Client: A lone tryptophan sits near the end of my target, a dinitrogenase iron-molybdenum cofactor biosynthesis domain-containing protein, and I have a nanobody designed to cover it.

Target: MSTEKFKTAFIAYVPDAEPQRDKCKIETSLYELTSILVKDEDQAIEVCQELVKQGIHSIILCPGFTHKTIGKIIEATGEKVGISVARGDDKSTKIALKAMEEAGWFKEKSKE

Starting nanobody: QVQLVESGGGLVQAGGSLRLSCAASGSIGYILRMGWYRQAPGKQRELVAAIYSNGYLDYADSVKGRFTISRDNAKNTVYLQMNSLKPGDTAVYYCNLIAREDGEYFRYWGQGTQVTVSS

Predicted complex (target, then binder):
């Protein structure tokens, strides 16, 4: 019989995401990675809960997740899956924010 | 609604020091960056210093070694300590904040504070 694969997911915040459309899977004989895009906290929690039901072992959250949302996900998944958060070290956040600005991610709220 | 309130600007002699403060108030999401820009008459607004959520500090070359950015997370306040001021530092200094709330990203600007360095 085949050995059960190690199953992981990567979740990214994207302003125009539709998680039922915006996903993909990469597999080997030992490993399964599912990537899913979400646009808000409610979608993130729902997607993570569904992944638990599907037997996911570990969820990796993109750097855009706040401590508050991470805590809600841990509670909502009943501590049955591992939760890791990707981190931007050194000047990585500067580089990412510049690219996001150029791609039109920012809404302007205050006048200069 | 978020408001940024700058203070600490003014007139100072060359070689002197000033400390700018910017307090962010209101319903602020996750702060990704706080920083200072400046604009002199007839010039484009330029980054002076920024502090990122991961602790990274970014300084314009023209101020390295003279200016220090820091923050107080409990107060959502960013500071700019400006030492060894030169007449070329004369500008309106603007507080800037980038924050995320849910899946949306927002940029906020303060109203600006004048810094004038006399020779």
């Amino acid at each position: 019989m085949s050995t059960e694969k190690f199953k992981t997911a990567f979740i990214a915040y994207v302003p125009d995401a539709e998680p039922q459309r915006d996903k993909c899977k990469i597999e080997t004989s030992l490993y399964e990675l599912t990537s899913i895009l979400v646009k808000d906290e409610d979608q993130a929690i729902e997607v993570c809960q569904e992944l638990v039901k599907q037997g996911i072992h570990s969820i990796i959250l993109c750097p855009g997740f706040t401590h508050k949302t991470i805590g809600k996900i841990i509670e909502a998944t009943g501590e049955k899956v591992g939760i890791s958060v990707a981190r931007g070290d050194d000047k990585s956040t500067k580089i990412a924010l510049k690219a996001m600005e150029e791609a039109g991610w920012f809404k302007e709220k205050s006048k200069e | 609604q978020v408001q940024l309130v700058e203070s600490g600007g003014g007139l100072v002699q060359a070689g002197g020091s000033l400390r700018l403060s910017c307090a962010a108030s209101g319903s602020i999401g996750y702060i990704l960056r706080m920083g200072w820009y400046r604009q002199a008459p007839g010039k484009q607004r330029e980054l002076v210093a920024a502090i990122y959520s991961n602790g990274y500090l970014d300084y314009a070359d023209s101020v390295k070694g003279r200016f220090t950015i820091s923050r107080d997370n409990a107060k959502n306040t960013v500071y700019l300590q400006m030492n060894s001021l030169k007449p070329g530092d004369t500008a309106v200094y603007y507080c800037n904040l980038i924050a995320r709330e849910d899946g949306e990203y927002f940029r906020y600007w303060g109203q600006g504070t004048q810094v004038t360095v006399s020779s």

Consultant: That tryptophan is target W105, numbering each chain sequentially rather than by an antibody scheme. Every structure and binding outcome we discuss is computed, not measured.

Client: The first trial makes Y30F in CDR1 and R100N in CDR3. Y30 rests on target T66, while R100 touches target Y13 and hydrogen-bonds to the G64 backbone.

Consultant: Predicted affinity rises, and this becomes the working design. F30 keeps the T66 contact, and N100 keeps the hydrogen bond with a shorter, neutral side chain. Binder D102 gains a backbone bond to target E41. Neither mutation can take the credit alone.

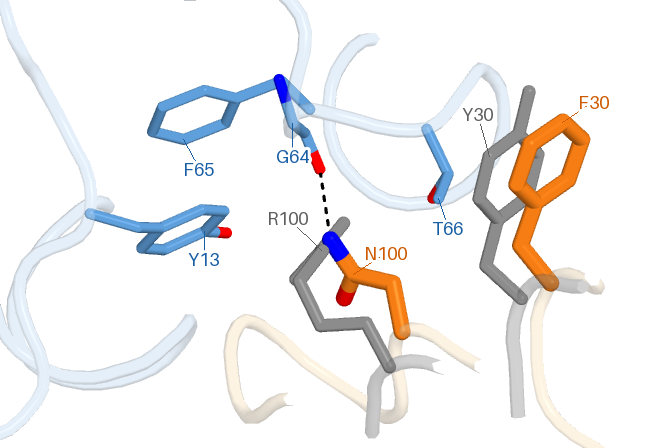
R100N and Y30F near target Y13, G64 and T66, with old side chains gray, new ones orange and target residues blue. Each close-up shows one of several predicted models, with close polar atoms joined by dashes; the text follows the consensus of the predictions, so the two can differ.

Client: What about Y105F? This CDR3 tyrosine lies against target M100, W105 and F106, and its backbone pairs with K107.

Consultant: It ranks about the same, so Y105 stays. Phenylalanine preserves those contacts and adds target Y13, suggesting the hydroxyl contributes little in this hydrophobic patch.

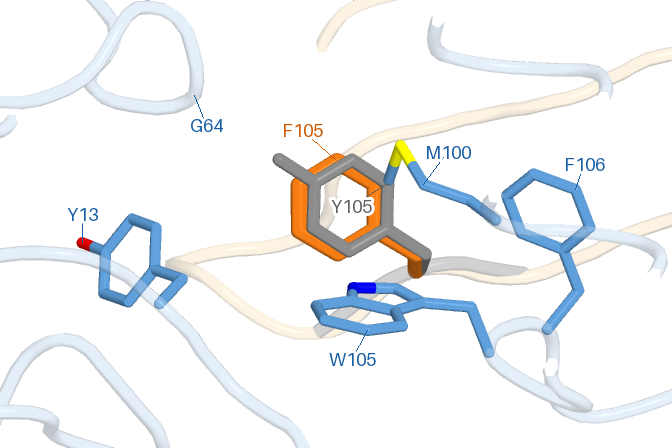
Y105F beside target Y13, M100, W105 and F106.

Client: Next are Y56I and R107W. In CDR2, Y56 covers target D90, K91 and K94. In CDR3, R107 forms salt bridges with target E101 and E108, and backbone bonds with K107 and K109.

Consultant: Predicted affinity is essentially unchanged, and neither is kept. I56 reaches only D90, and W107 gives up both salt bridges. New ones, from binder R33 to target E101 and binder D58 to target K98, may compensate.

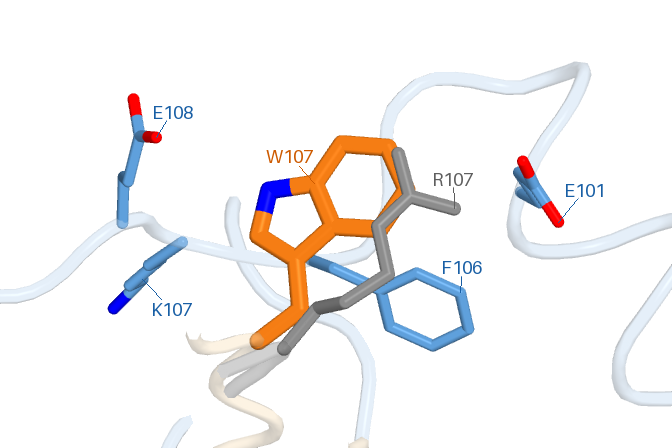
R107W among target E101, F106, K107 and E108.

Client: And D58H, Y105M and F106D? D58, in CDR2, pairs with target K94, Y105 sits in the hydrophobic patch, and binder F106 leans on target K107 and K109.

Consultant: That combination is predicted to weaken binding. M105 retains the patch contacts and D106 forms a salt bridge with K109, but H58 has no stable partner. Losing the K94 charge pair may be part of the cost.

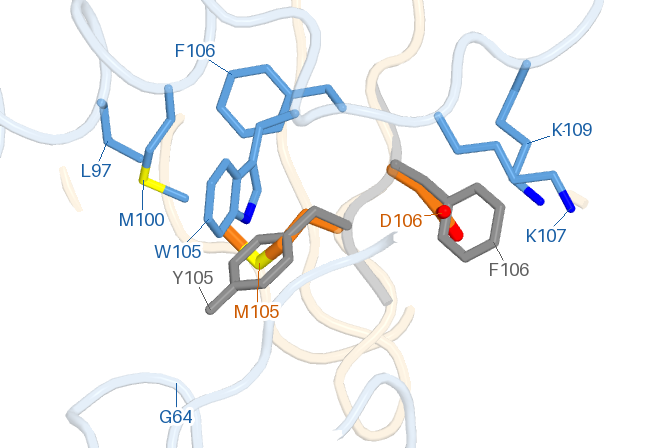
Y105M and F106D near target M100, W105, F106 and K109.

Client: How about Y52S, N100Y and Y108F? Y52, in CDR2, lies along target T93, K94 and L97. N100 bonds to target G64, and Y108 touches target K109.

Consultant: The design is far less likely to bind, by the model, and has no reliable placement. Serine plausibly leaves the helix uncovered, but without trustworthy contacts I cannot assign blame.

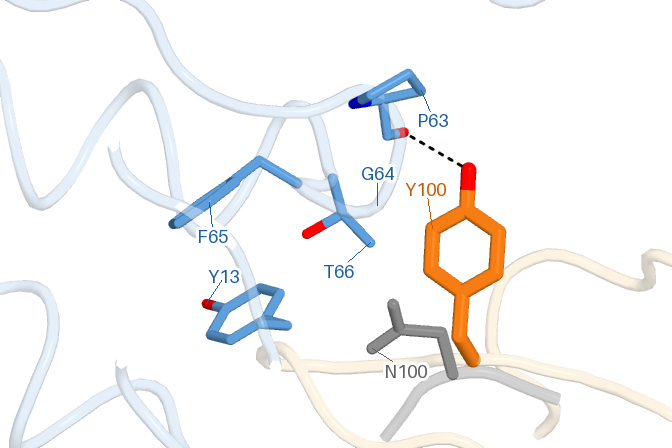
N100Y with target Y13, P63, G64 and T66.

Client: Suppose Y105M comes with G103A. Y105 occupies the patch, while this CDR3 glycine only grazes target Y13, K39, D40 and E41.

Consultant: Predicted affinity falls sharply. A103 touches target Y13, M105 misses target W105, and binder Y52 and N54 lose contacts. The loop may need glycine's flexibility, the aromatic ring, or both.

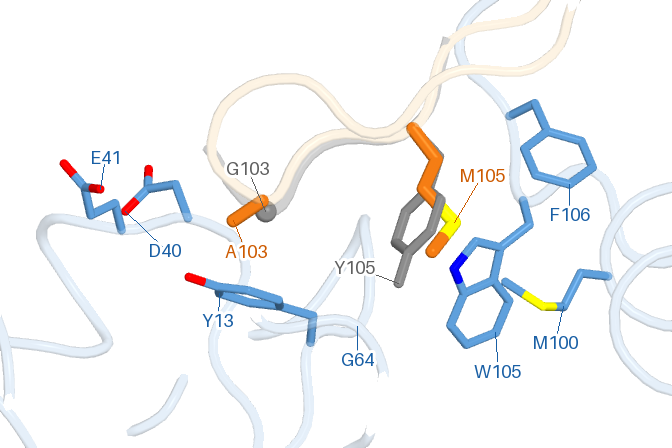
Y105M and G103A near target Y13, D40, M100 and W105.

Client: Then Y105F, F106I and R107N, in the stretch that meets the patch, target K107 and K109, and the two glutamates?

Consultant: It ranks worse. F105 and I106 keep their partners, while N107 trades two salt bridges for a hydrogen bond to target E108. Since Y105F alone is neutral, suspicion falls on the other two.

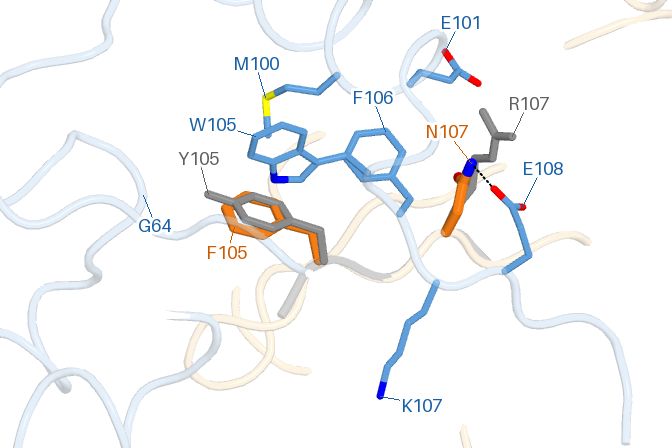
R107N and Y105F near target E101, W105, F106 and E108.

Client: What of Y52W and N100W, replacing the tyrosine on the target helix and the asparagine bonded to target G64?

Consultant: Predicted affinity decreases greatly, and no convincing complex emerges. Either bulky ring could crowd its site, though that is only an inference.

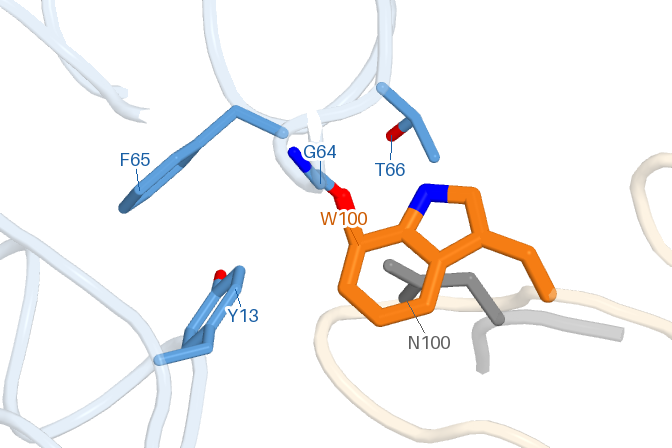
N100W with target Y13, G64, F65 and T66.

Client: Now D58E, G103L and Y108D. The old residues pair with target K94, brush the Y13 region and touch K109, respectively.

Consultant: By the model, this is less likely to bind. L103 reaches target Y13, D40, F65 and T69, D108 bonds to S110, and E58 switches to K98. However, binder F30, Y52 and N54 each lose a contact, so the additions may displace the other loops.

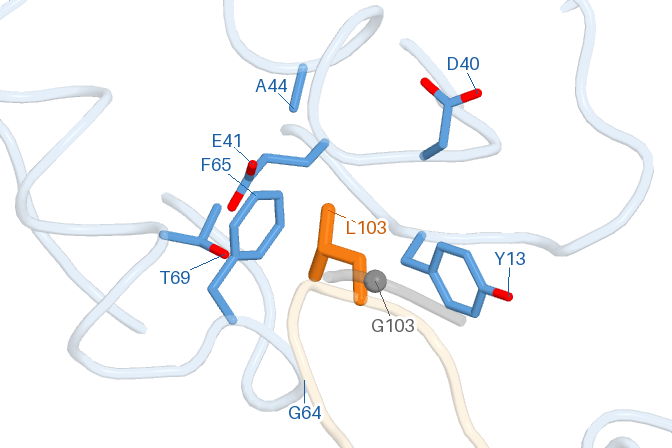
G103L among target Y13, D40, F65 and T69.

Client: And N100D alone, at the hydrogen bond to the target G64 backbone?

Consultant: It is predicted to weaken binding drastically, leaving no dependable pose. Aspartate matches asparagine in size but is negative and cannot donate a side-chain hydrogen bond. Arginine and asparagine both can, which may be what G64 needs.

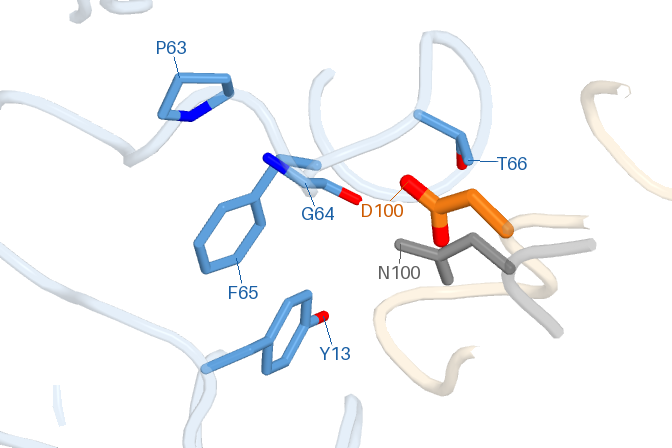
N100D with target Y13, P63, G64 and T66.

Client: Consider D102N with R107N. D102, in CDR3, shares a backbone bond with target E41 despite their like charges, and R107 bridges target E101 and E108.

Consultant: The ranking holds about level, so the working design stands. N102 keeps its backbone bond without the repulsion, and N107 keeps its backbone pairing and bonds to E108. Either the effects offset each other or those salt bridges matter little.

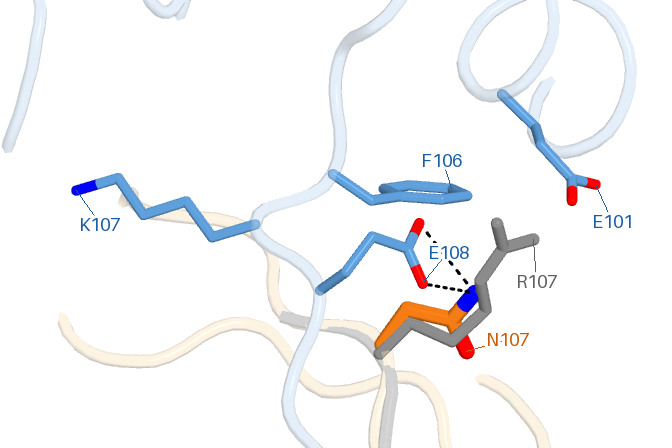
R107N beside target E101, F106, K107 and E108.

Client: What happens with Y56F, N100R and Y105Q? The old residues meet target D90, K91 and K94, then G64, then the patch.

Consultant: Predicted affinity falls steeply, and the nanobody cannot be placed with confidence. The starting design accommodates R100, so I suspect polar glutamine in the hydrophobic patch, though nothing isolates it.

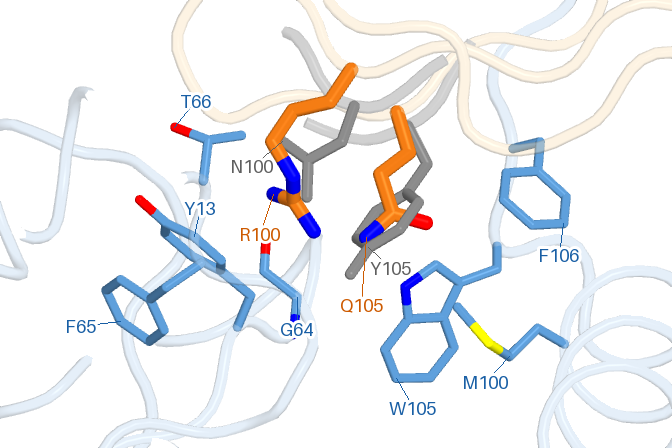
Y105Q and N100R with target G64, M100, W105 and F106.

Client: And D102R, changing the aspartate that lies against target E41?

Consultant: Predicted affinity increases, and the working design takes on R102. It keeps the backbone bond and forms salt bridges with target E41 and D42. Turning repulsion into attraction probably outweighs having target K72 nearby.

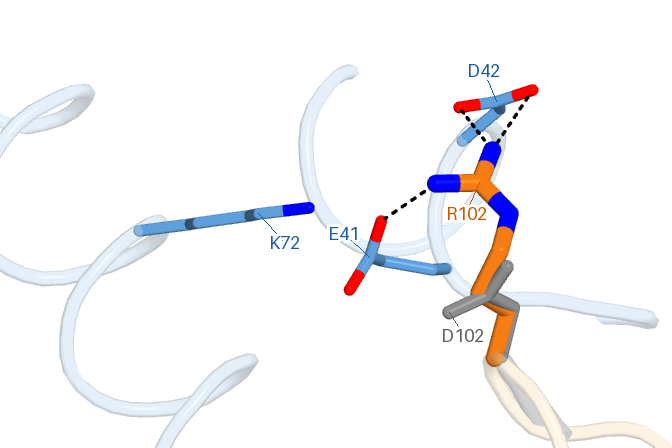
D102R near target E41, D42 and K72.

Client: Next, D58P and Y105H, at the salt bridge to target K94 and the ring in the patch?

Consultant: This ranks far worse. P58 makes no lasting contact, and binder N54 and Y56 slip away from target D90. H105 loses target M100 and W105, perhaps being too small and polar. Two parts of the interface suffer together.

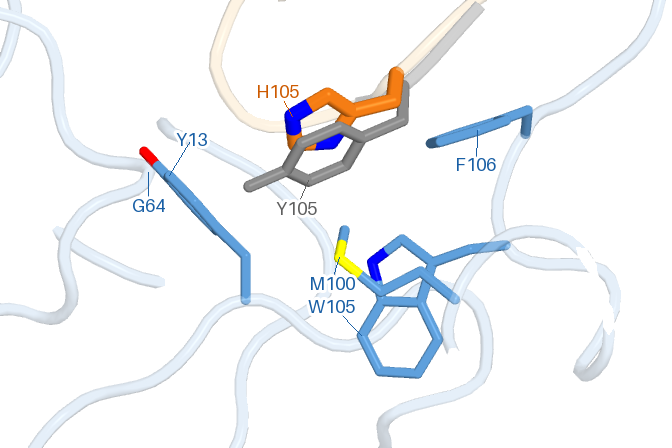
Y105H beside target M100, W105 and F106.

Client: How do F106D and R107Y fare? Binder F106 lies on target K107 and K109, and R107 pairs with the glutamates.

Consultant: The model makes binding much less likely. D106 bridges to target K109 but leaves K107, while Y107 hydrogen-bonds to E101 and loses both salt bridges. Because other designs tolerate a neutral residue at 107, losing hydrophobic packing at 106 may be the greater cost.

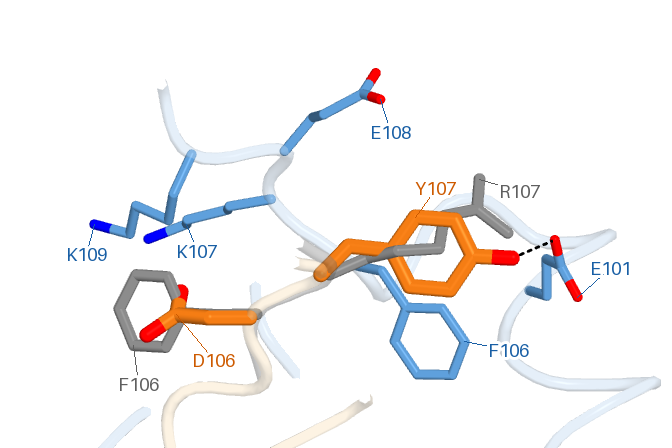
R107Y and F106D near target E101, K107, E108 and K109.

Client: Take Y56W, F106K and R107L. Y56 spans target D90, K91 and K94, and the other two hold target K107, K109 and the glutamates.

Consultant: There is a large decrease in predicted affinity. W56 touches only D90, K106 finds no steady partner, and the backbone bonds to target K107 disappear. A lysine among the target's lysines plausibly pushes that segment away.

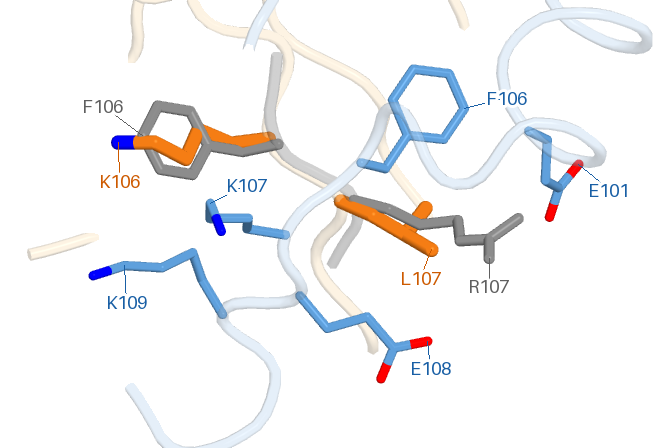
R107L and F106K near target E101, K107, E108 and K109.

Client: What about L32F, I98L and F106L? L32, in CDR1, touches target L97. In CDR3, I98 touches target F106, and binder F106 rests on target K107 and K109.

Consultant: They are predicted to strengthen binding, and all join the working design. F32 spans target P63, G64, L97 and F106, L98 meets L97, E101 and F106, and L106 keeps K109. Binder R33 gains a salt bridge to E101, although N100 loses its G64 bond. Fuller hydrophobic packing is the likely benefit, but the credit belongs to the set.

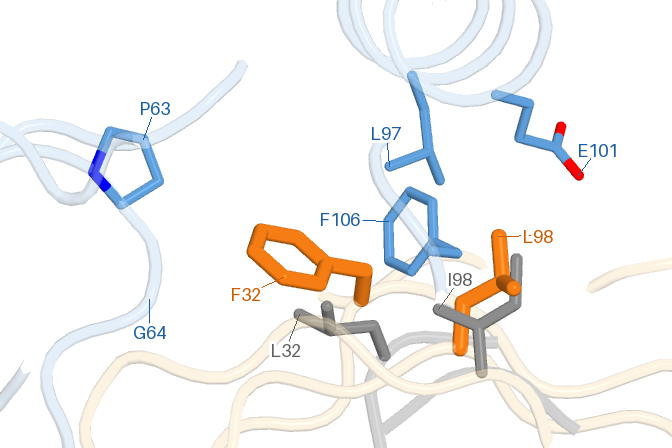
L32F and I98L among target P63, G64, L97, E101 and F106.

Client: And F30V, F32L and R107K? F30 now touches target G64, F32 spans P63 to F106, and R107 bridges the glutamates.

Consultant: Predicted affinity falls. V30 shifts to target T66 and the new lysine keeps both salt bridges, but L32 has no consistent contact and binder R33 loses target E101. That fits a useful role for the ring at 32, without proving it.

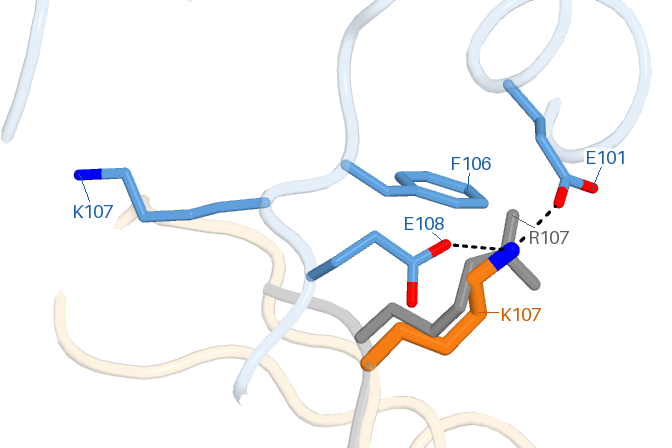
R107K beside target E101, F106, K107 and E108.

Client: Which design comes out best overall?

Consultant: The one carrying Y30F, L32F, I98L, R100N, D102R and F106L. It ranks far better than the start, with a confidently predicted interface.

Final nanobody: QVQLVESGGGLVQAGGSLRLSCAASGSIGFIFRMGWYRQAPGKQRELVAAIYSNGYLDYADSVKGRFTISRDNAKNTVYLQMNSLKPGDTAVYYCNLLANERGEYLRYWGQGTQVTVSS

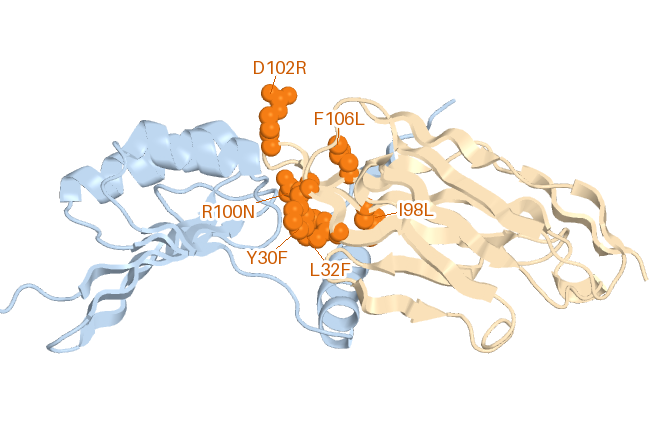
The whole final complex, with the target pale blue, the binder pale orange and side chains that differ from the start as orange spheres.

Client: So what does this target want from a binder?

Consultant: The predictions favor hydrophobic cover around target L97, M100, W105 and F106, supplied by binder F32, L98 and tyrosine or phenylalanine at 105. They also favor CDR3 backbone pairing with target K107 and K109, with a hydrophobic side chain at 106. Position 107 is more forgiving, though arginine suits the nearby glutamates.

Around that core, the best design keeps Y52, N54, Y56 and D58 along target G88 to L97. Arginine is favored at 102, facing acidic E41, although its salt bridges do not persist in the final model. Asparagine suits 100 even without its G64 bond.

The clearest thing to avoid is aspartate at 100. Bulky rings there, replacements for Y52, D58 or G103, methionine or polar residues at 105, and charges at 106 also accompany weaker predicted binding, but only in combination with other mutations.